Reading a Charged Helix: Antibody Swaps Against an N-Acetyltransferase Domain

The chemical problem here was a surface where opposite charges sit side by side. Our target was an N-acetyltransferase domain-containing protein from Actinomycetota, and the site centred on one of its helices, where acidic Asp126 and Glu130 lie close to basic Arg131 and Lys132. Between the charges are small or greasy patches, Leu125 and Ala129 on the helix and Ala97 and Pro98 on a nearby strand. A binder had to pair the charges correctly and still cover the patches.

Every verdict on binding in this talk comes from computed interface scores, and the structures are modelled too; nothing was measured.

The binder was an antibody Fv, with a heavy chain (HC) and a light chain (LC). Residues are numbered sequentially along each chain, not by an antibody scheme.

Target sequence: MLTLRSTYLTGIFLENARTARVEDSNELEKLASKANEEMIQKRGGPTLDLLNPYYGDLPLMFSEAFESEDSEVVVGTIDEVIVGFGIAEIYELQDGAPHASIRSLYVEEEARSVGVGEVMMGALLDWAAERKAMAIDAVALPGDRQTKNFYETHGLVARAITVQRNLH
Starting design: VH: EVKLVESGGGLVKPGGSLKLSCAASGFTFDDYAMSWVRQSPEKRLEWVAEVTRRKGVTYYPDTVTGRFTISRDNAKNILYLEMSSLRSEDTAMYYCTRISIMINYTLALDYWGQGTLVTVSA VL: DILLTQSPASLSASVGETVTITCRASENIGSNLAWYQQKQGKSPQLLVYNANNLYEGVPSRFSGSGSDTQFSLKINTLQPEDFGTYYCQHHTYDSWTFGGGTKLEIK

Structure prediction before any mutation:
Amino acid sequence: MLTLRSTYLTGIFLENARTARVEDSNELEKLASKANEEMIQKRGGPTLDLLNPYYGDLPLMFSEAFESEDSEVVVGTIDEVIVGFGIAEIYELQDGAPHASIRSLYVEEEARSVGVGEVMMGALLDWAAERKAMAIDAVALPGDRQTKNFYETHGLVARAITVQRNLH
Amino acid sequence: EVKLVESGGGLVKPGGSLKLSCAASGFTFDDYAMSWVRQSPEKRLEWVAEVTRRKGVTYYPDTVTGRFTISRDNAKNILYLEMSSLRSEDTAMYYCTRISIMINYTLALDYWGQGTLVTVSA
Amino acid sequence: DILLTQSPASLSASVGETVTITCRASENIGSNLAWYQQKQGKSPQLLVYNANNLYEGVPSRFSGSGSDTQFSLKINTLQPEDFGTYYCQHHTYDSWTFGGGTKLEIK
């Protein structure tokens, strides 16, 4: 049985994921800016944005990710055009066990629903497995049901819920 | 199809050094982490080195840490194992292996070379 | 470090028999166990991964089972090419561990 993808009689859109290269930096920065704009509109998003150690400095975020042995940046493509990105990092628990954390996973709105998110998630999971991660985690903001459902499809389940109240 | 061919084994005195090579073909070498596994004369299998496909992150057991160095040349499709301060207990058949990611994101050694014999003897 | 204990260490059987080889882990390893076959004079070959998944091209007379600390490899209707040594294997973030092997000999 042929794999089902978005296809047209005269062409096939080929979704793919690959490791990002330094030459991708301009496109990555554009996508990350778009991802941040979407994130800050969601409940909890403004605080999550300000918790980012690279707040306000996307070029530094990517340059350090490219150099770190404990970071992976992937791009998602359709017909070799970059339409999404993902970032994961390795961290260690106090017993030395490595875990992976997805810091970002974003696909341009116009490119959603054609499997780009799936291939990027697969690439990040493969990287985490290669690095011996015992678990992979991510953050889904409340009310972002699409992101939550996407992670649940890949077997991620809630482990903790952050709750917050304003104090002036 | 997939082929892993080791070379560079031989007889060496204790304290000596040796460099093993593994020529890979039939697959995209850059897409796989690679490993060395040795088999003692008593037929026990022991993992001795691993290198990731990108950024060259390496892993070693305590038995060889500081004495063995794994490296890869992705342009030539060659995996290396540099061994120094060799001891008699390092005598073994050394296999080059490919690491594949399996269901549930577990790892397995899905292809093994034919091995190259290293003998450490006075 | 996790220890893998295989039993029996050696087993004699005739063509056509059904045999079972066991592997016990010193602690709970879930389903993260693989089986390898090494024929005389050859390198090991992957048979089973993740406890019960048959690797591509492996005959269906082989099956793996078990979880947690107790694992088995079953070989139905032994064929002449099945004689050799069988190894179980587990990996963690810092090591790959093999069992001591089970030698399957023709009776």

In the starting model, the second heavy-chain loop, CDR-H2, did most of the polar work. HC Glu50 formed a salt bridge with target Lys132, HC Arg53 formed one with Glu130, and HC Arg54 formed one with Glu72. The side chain of HC Lys55 hydrogen-bonded to the target backbone at Ala65, Phe66, Ser68 and Ser71. HC Tyr105, in CDR-H3, lay on Leu125 and Ala129, while LC Tyr93, in CDR-L3, covered Gly96, Ala97, Pro98 and Met134.

1. The first mutant carried two swaps, HC arginine 54 to histidine in CDR-H2 and LC tyrosine 93 to tryptophan in CDR-L3. Together they were predicted to be advantageous, and the mutant became the best design so far. Arg54 had bridged to target Glu72; His54 hydrogen-bonded to Thr19, Glu72 and Glu130 and also rested on Trp127. Trp93 kept all of tyrosine's neighbours and added a side-chain hydrogen bond to the backbone of Gly96. Tryptophan's larger aromatic surface may have helped, but the two swaps were not separated.

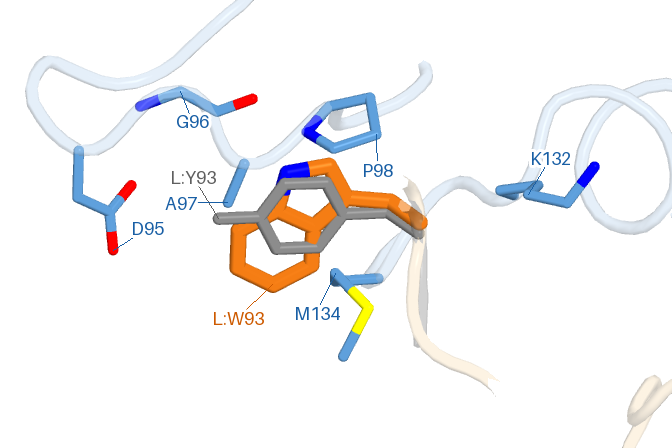
Close-up of LC tyrosine 93 to tryptophan, old side chain gray and new one orange, with the target's Asp95, Gly96, Ala97, Pro98, Lys132 and Met134 in blue. Only one of the repeated predictions is pictured each time, with dashes for its possible hydrogen bonds; the discussion ignores those that don't recur across predictions.

2. Next came HC histidine 54 to glutamine and HC lysine 55 to tyrosine, neighbours in CDR-H2. This pair was predicted to be damaging, so the best design so far stayed in place. Gln54 held its hydrogen bonds to target Thr19 and Glu72 but lost the one to Glu130. Tyr55 gave up lysine's hydrogen bonds to the target backbone, keeping contact with Glu69 and gaining a hydrogen bond to Glu72. A likely reason is that tyrosine, bulkier and uncharged, could not stand in for lysine among those backbone groups.

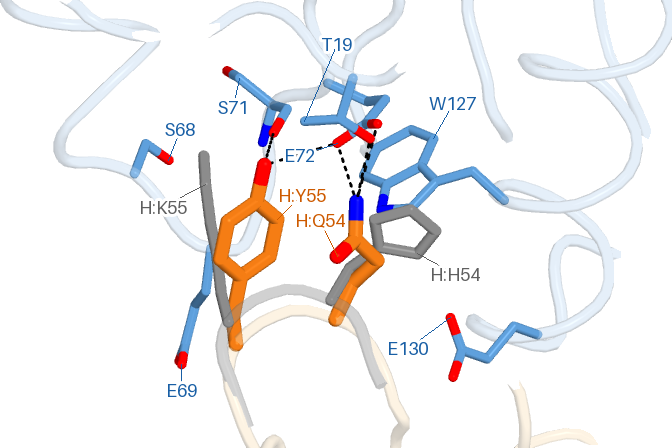
Close-up of HC lysine 55 to tyrosine and HC histidine 54 to glutamine, with the target's Thr19, Ser68, Glu69, Ser71, Glu72, Trp127 and Glu130.

3. The third mutant took HC alanine 33 to leucine in CDR-H1, with LC threonine 92 to serine and LC aspartate 94 to lysine in CDR-L3. The set was predicted to be advantageous and was carried forward as the best design so far. Ala33 had only grazed target Glu130, whereas Leu33 lay firmly against it, probably because its side chain is larger. Neither LC swap made a lasting contact. One loss went the other way: LC Trp93 no longer hydrogen-bonded to Gly96.

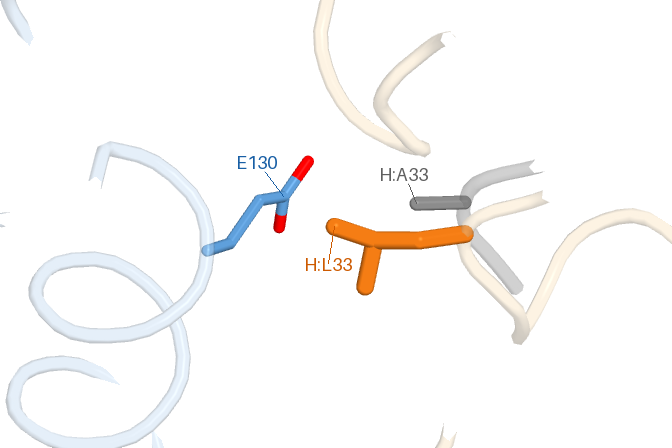
Close-up of HC alanine 33 to leucine, with the target's Glu130.

4. Three swaps followed: HC histidine 54 to arginine, LC histidine 91 to valine and LC serine 95 to threonine. The combination was predicted to be advantageous, and it too became the best design so far, returning HC position 54 to its starting residue. The contacts do not explain this. His54 had touched target Thr19, Glu72, Trp127 and Glu130, while Arg54 merely brushed Thr19. The two LC positions, both in CDR-L3, had no lasting target contact before or after.

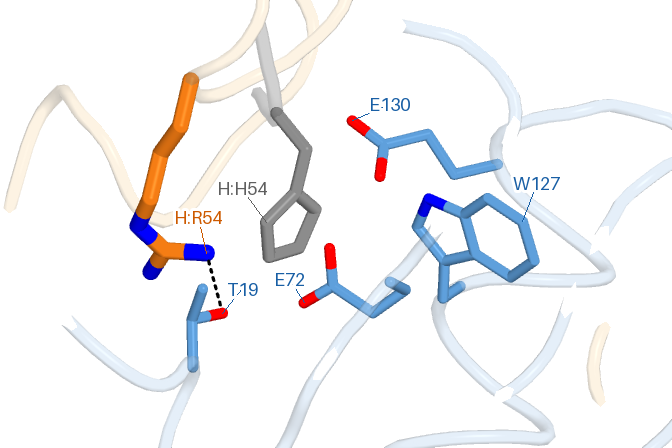
Close-up of HC histidine 54 to arginine, with the target's Thr19, Glu72, Trp127 and Glu130.

5. This mutant paired HC arginine 53 to phenylalanine in CDR-H2 with HC leucine 107 to phenylalanine in CDR-H3. It was predicted to be damaging and was set aside. Phe53 still lay on target Glu130 and kept its backbone hydrogen bond there, but the salt bridge was gone. Phe107 gained contact with Lys132, and HC Arg54 recovered its bridge to Glu72, yet neither made up the difference. Losing a positive charge opposite Glu130 is the simplest reading.

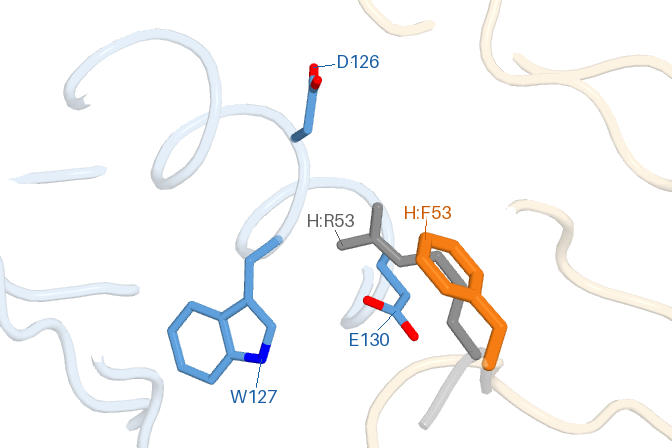
Close-up of HC arginine 53 to phenylalanine, with the target's Asp126, Trp127 and Glu130.

6. Here HC leucine 33 went to tyrosine, again alongside HC leucine 107 to phenylalanine. The pair was predicted to be severely damaging, and the best design so far was unchanged. Tyr33 stayed against target Glu130 and even hydrogen-bonded to its backbone, while Phe107 settled on Ala129. But the whole binder moved, and HC Arg53 exchanged its salt bridge with Glu130 for one with Asp126. Tyrosine's extra bulk may have forced that move, though Phe107 could have contributed.

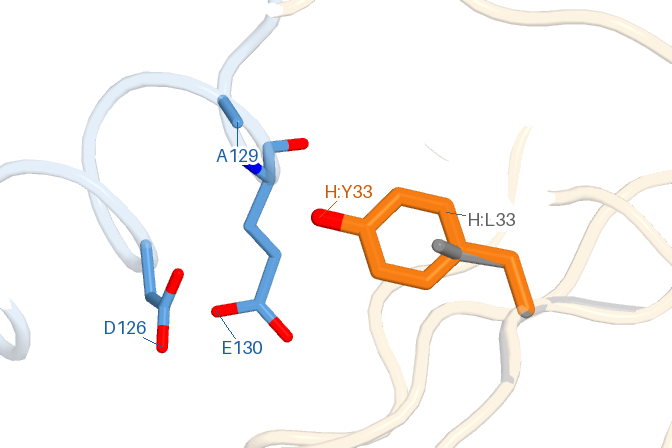
Close-up of HC leucine 33 to tyrosine, the old binder laid onto the new pose, with the target's Asp126, Ala129 and Glu130.

7. Mutant seven joined HC leucine 33 to proline, HC arginine 54 to histidine and LC tryptophan 96 to arginine. It was predicted to be damaging, and none of the three was kept. Pro33 remained against target Glu130, and His54 sat on Thr19. The clearest change was in CDR-L3, where Trp96 had covered Lys132 and Arg96 now brought a second positive charge close to it. Repulsion between the two probably contributed.

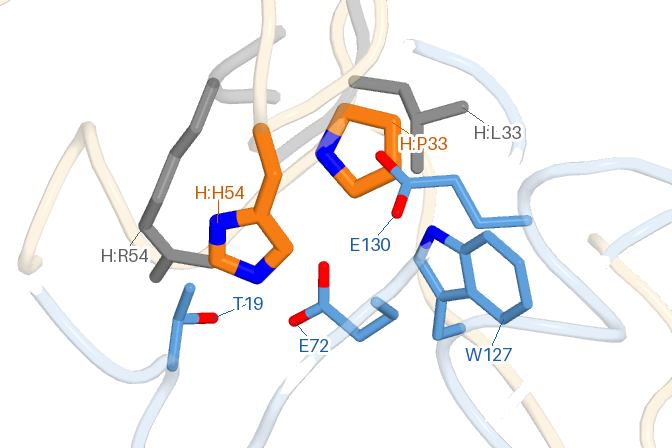
Close-up of HC arginine 54 to histidine and HC leucine 33 to proline, with the target's Thr19, Glu72, Trp127 and Glu130.

8. The eighth mutant held HC arginine 54 to valine, HC tyrosine 105 to isoleucine and LC tryptophan 96 to tyrosine. This trio was predicted to be damaging, so the best design so far held. Val54 actually gained contacts, with target Trp127 and Glu130, and Tyr96 still covered Lys132. Ile105 kept Leu125 but traded Asp126 for Ala129. Giving up the aromatic ring at 105 may have cost something, although the contacts alone do not settle it.

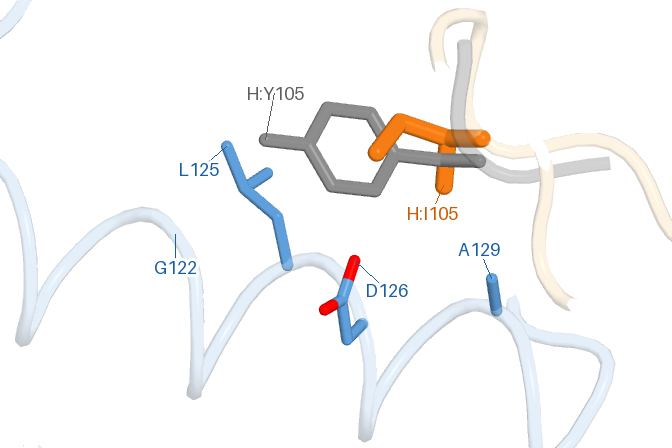
Close-up of HC tyrosine 105 to isoleucine, with the target's Gly122, Leu125, Asp126 and Ala129.

9. Then came HC glutamate 50 to histidine, HC arginine 54 to serine and HC tyrosine 105 to aspartate. The result was predicted to be severely damaging, and the mutant was dropped. The model could not place it reliably, so there are no new contacts to read. What had been there was Glu50's salt bridge with target Lys132 and Tyr105's contact with Leu125 and Asp126. An aspartate at 105 would put a negative charge near Asp126, a plausible source of trouble.

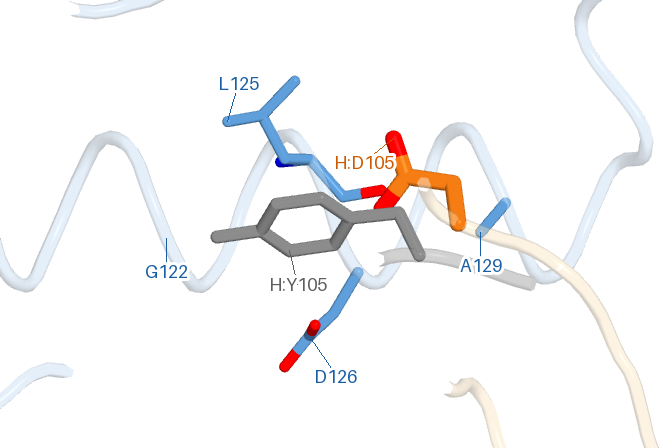
Close-up of HC tyrosine 105 to aspartate, the variant laid onto the earlier design's pose, with the target's Gly122, Leu125, Asp126 and Ala129.

10. Mutant ten brought in HC leucine 33 to lysine, HC arginine 54 to histidine and, in CDR-L2, LC asparagine 52 to aspartate. It was predicted to be damaging and went no further. On paper Lys33 looked good: it stayed on target Glu130 and hydrogen-bonded to its backbone. It also stood close to Lys132, however, and those like charges probably repelled. His54 only skimmed Glu130, and LC position 52 made no lasting contact either way.

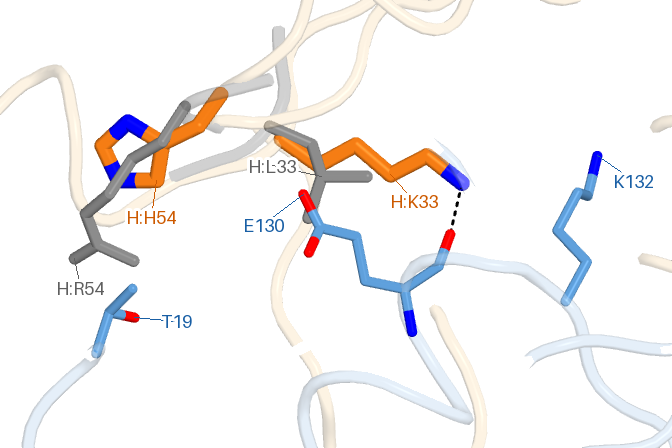
Close-up of HC leucine 33 to lysine and HC arginine 54 to histidine, with the target's Thr19, Glu130 and Lys132.

11. In this mutant HC arginine 53 became glycine, HC tyrosine 105 became lysine and LC tryptophan 93 became proline. The three were predicted to be severely damaging together, leaving the best design so far as it was. Gly53 lost every contact with target Glu130. Lys105 won a salt bridge with Asp126 and kept Leu125, while Pro93 lost Gly96 and Ala97. Glycine has no side chain to carry a charge to Glu130, which may be a large part of the loss.

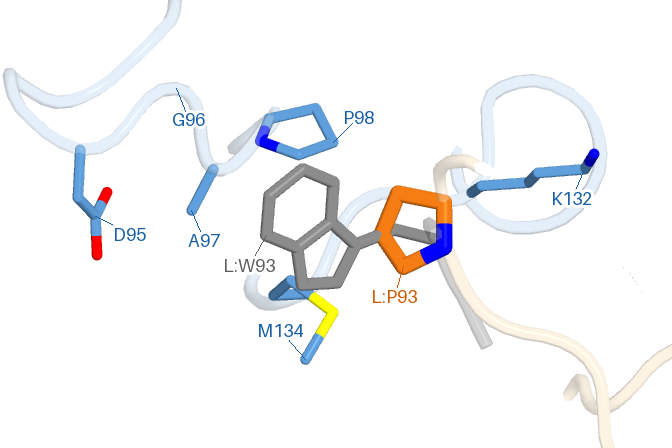
Close-up of LC tryptophan 93 to proline, with the target's Asp95, Gly96, Ala97, Pro98, Lys132 and Met134.

12. Three tyrosine-related swaps came next: HC leucine 33 to tyrosine, HC arginine 53 to tyrosine and HC tyrosine 59 to alanine. The mutant was predicted to be severely damaging and was not kept. Its placement was unreliable, so only the old contacts can be described. Arg53 had bridged to target Glu130, and Tyr59, in CDR-H2, had hydrogen-bonded to Arg131 and covered Lys132. Neither tyrosine at 53 nor alanine at 59 could be expected to replace those interactions in full.

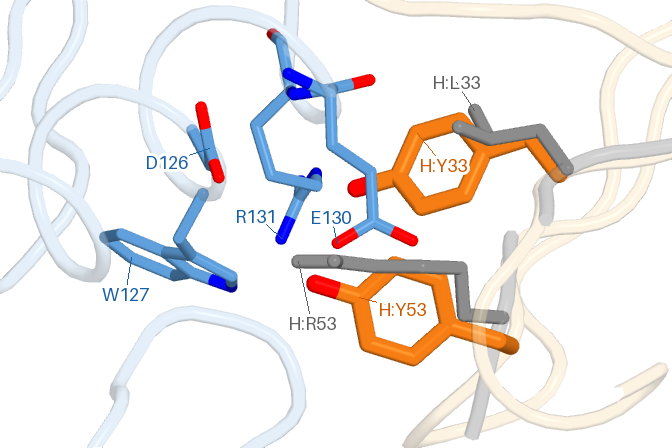
Close-up of HC arginine 53 to tyrosine and HC leucine 33 to tyrosine, the variant laid onto the earlier design's pose, with the target's Asp126, Trp127, Glu130 and Arg131.

13. Three adjacent CDR-H2 residues changed at once: HC arginine 53 to asparagine, HC arginine 54 to leucine and HC lysine 55 to tryptophan. This was predicted to be severely damaging, and the best design so far stood. The binder shifted on the target, and all three new residues ended without lasting contact. Gone were Arg53's salt bridge with target Glu130 and Lys55's hydrogen bonds to the backbone of Ala65, Ser68 and Ser71. Removing three positive charges from a loop facing acidic residues is a reasonable explanation.

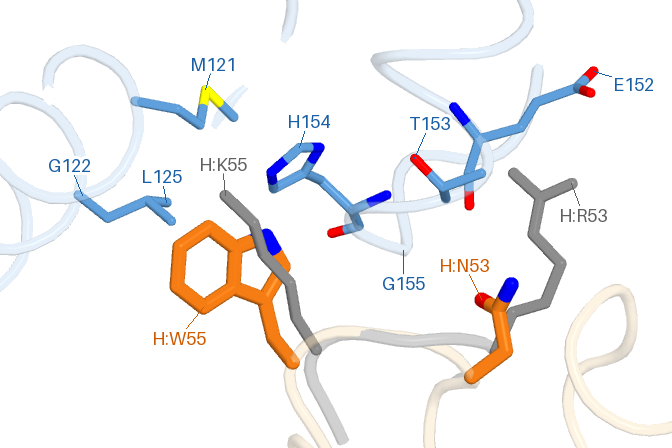
Close-up of HC lysine 55 to tryptophan and HC arginine 53 to asparagine, the old binder laid onto the new pose, with the target's Met121, Gly122, Leu125, Glu152, Thr153, His154 and Gly155.

14. The next mutant combined HC leucine 33 to tyrosine with HC tyrosine 105 to asparagine. It was predicted to be severely damaging and was discarded. The binder relocated: Tyr33 now met target Ser63 and Glu64, and Asn105 lay on the target's Tyr54, far from their earlier partners Glu130, Leu125 and Asp126. HC Arg53 lost its contacts with Glu130 as well. Small, polar asparagine probably held the greasy Leu125 poorly, but Tyr33 may share the blame.

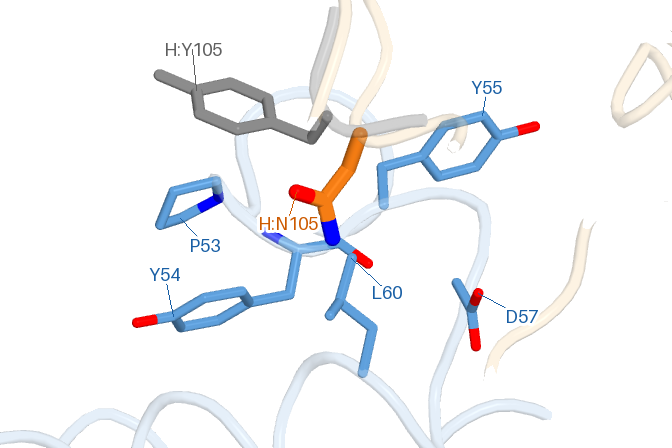
Close-up of HC tyrosine 105 to asparagine, the old binder laid onto the new pose, with the target's Pro53, Tyr54, Tyr55, Asp57 and Leu60.

15. Mutant fifteen had HC leucine 33 to glutamate and HC tyrosine 105 to threonine. Again the pair was predicted to be severely damaging, and the best design so far remained. Glu33 still lay against target Glu130, but now with one negative charge facing another, so repulsion is likely. Thr105, much smaller than tyrosine, had only passing contact with Leu125 and Ala129.

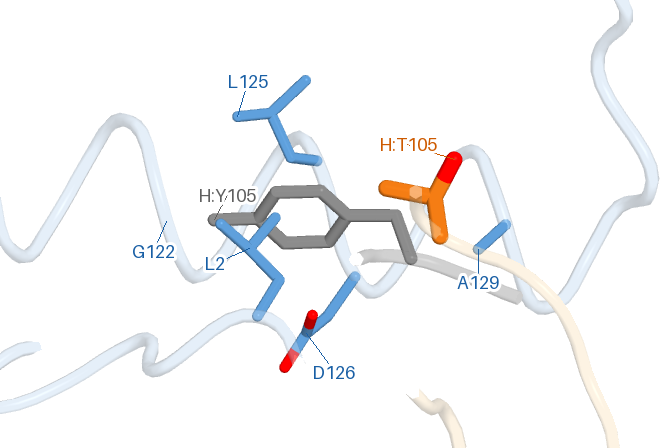
Close-up of HC tyrosine 105 to threonine, with the target's Leu2, Gly122, Leu125, Asp126 and Ala129.

16. This one assembled HC arginine 54 to leucine, HC tyrosine 105 to isoleucine and HC leucine 107 to phenylalanine. The mutant was predicted to be severely damaging and was not carried forward. Leu54 gained contact with target Thr19 and Phe107 with Ala129. Ile105, though, lost Leu125 and Asp126 and was left skimming Ala129. The two greasy gains did not offset that, perhaps because isoleucine lacks tyrosine's broad ring.

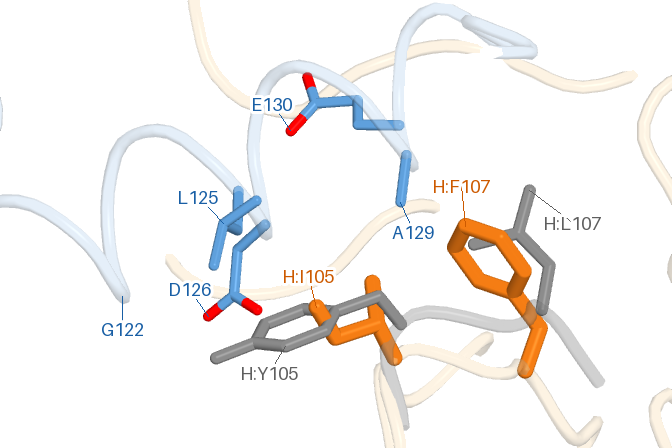
Close-up of HC tyrosine 105 to isoleucine and HC leucine 107 to phenylalanine, with the target's Gly122, Leu125, Asp126, Ala129 and Glu130.

17. Mutant seventeen contained HC isoleucine 101 to leucine, HC leucine 107 to tryptophan and LC tryptophan 93 to phenylalanine. It was predicted to be severely damaging, so nothing was taken from it. With no dependable placement, the new contacts are unknown. Before the swaps, Ile101 had touched target Asp126, Leu107 had skimmed Ala129, and Trp93 had covered the stretch from Gly96 to Pro98 plus Lys132 and Met134. Phenylalanine is smaller than tryptophan and may have covered less, but that cannot be checked here.

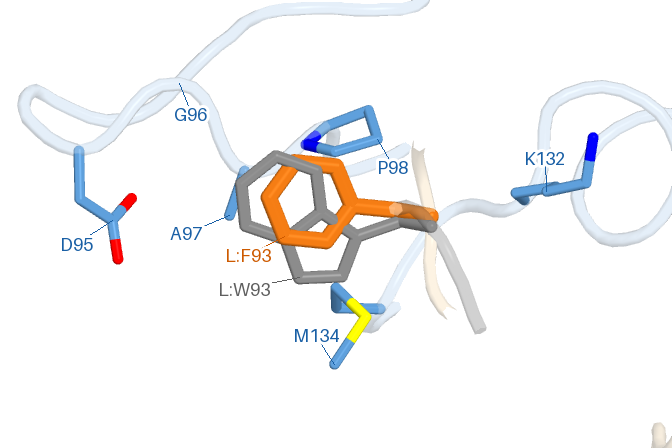
Close-up of LC tryptophan 93 to phenylalanine, with the target's Asp95, Gly96, Ala97, Pro98, Lys132 and Met134.

The overall best was therefore the fourth mutant, predicted to be far better than the starting design. It differed from the start by HC Leu33 and by LC Val91, Ser92, Trp93, Lys94 and Thr95.

Final design: VH: EVKLVESGGGLVKPGGSLKLSCAASGFTFDDYLMSWVRQSPEKRLEWVAEVTRRKGVTYYPDTVTGRFTISRDNAKNILYLEMSSLRSEDTAMYYCTRISIMINYTLALDYWGQGTLVTVSA VL: DILLTQSPASLSASVGETVTITCRASENIGSNLAWYQQKQGKSPQLLVYNANNLYEGVPSRFSGSGSDTQFSLKINTLQPEDFGTYYCQHVSWKTWTFGGGTKLEIK

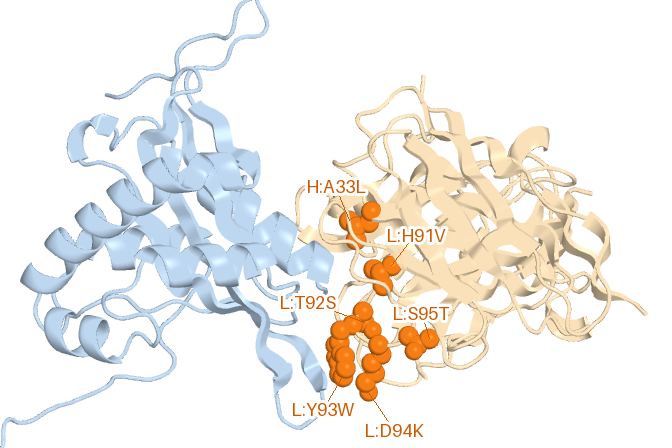
The whole final complex, target pale blue and binder pale orange, with the side chains that differ from the start shown as orange spheres.

So what does this target want from a binder? Every mutant carried at least two swaps, so these lessons are what the predictions favor, not proof about single residues. In CDR-H2, they favor a positive charge at HC 53 to meet Glu130: phenylalanine, glycine, tyrosine and asparagine all appeared in losing mutants. They favor lysine at HC 55, whose side chain reaches the target backbone; tyrosine and tryptophan lost there. Glu50, facing Lys132, and Tyr59, on Arg131 and Lys132, are also worth keeping, though each was challenged only once, in company. HC 54 is unsettled, since arginine and histidine each appeared in winning and losing sets.

At HC 33 the predictions favor a mid-sized greasy side chain. Leucine was kept, while tyrosine, proline, lysine and glutamate all lost, even though most still touched Glu130. Contact alone is not enough. At HC 105 they favor tyrosine against Leu125 and Asp126; no substitute did better, not even a lysine that gained a salt bridge. Larger aromatics at HC 107 never helped.

On the light chain, the predictions favor tryptophan at 93, over Gly96, Ala97 and Pro98, and at 96, over Lys132. The changes at LC 91, 92, 94 and 95 came along with winning sets but made no lasting contacts, so their value is unexplained. Above all, avoid placing a positive charge beside Lys132 or a negative one beside Glu130.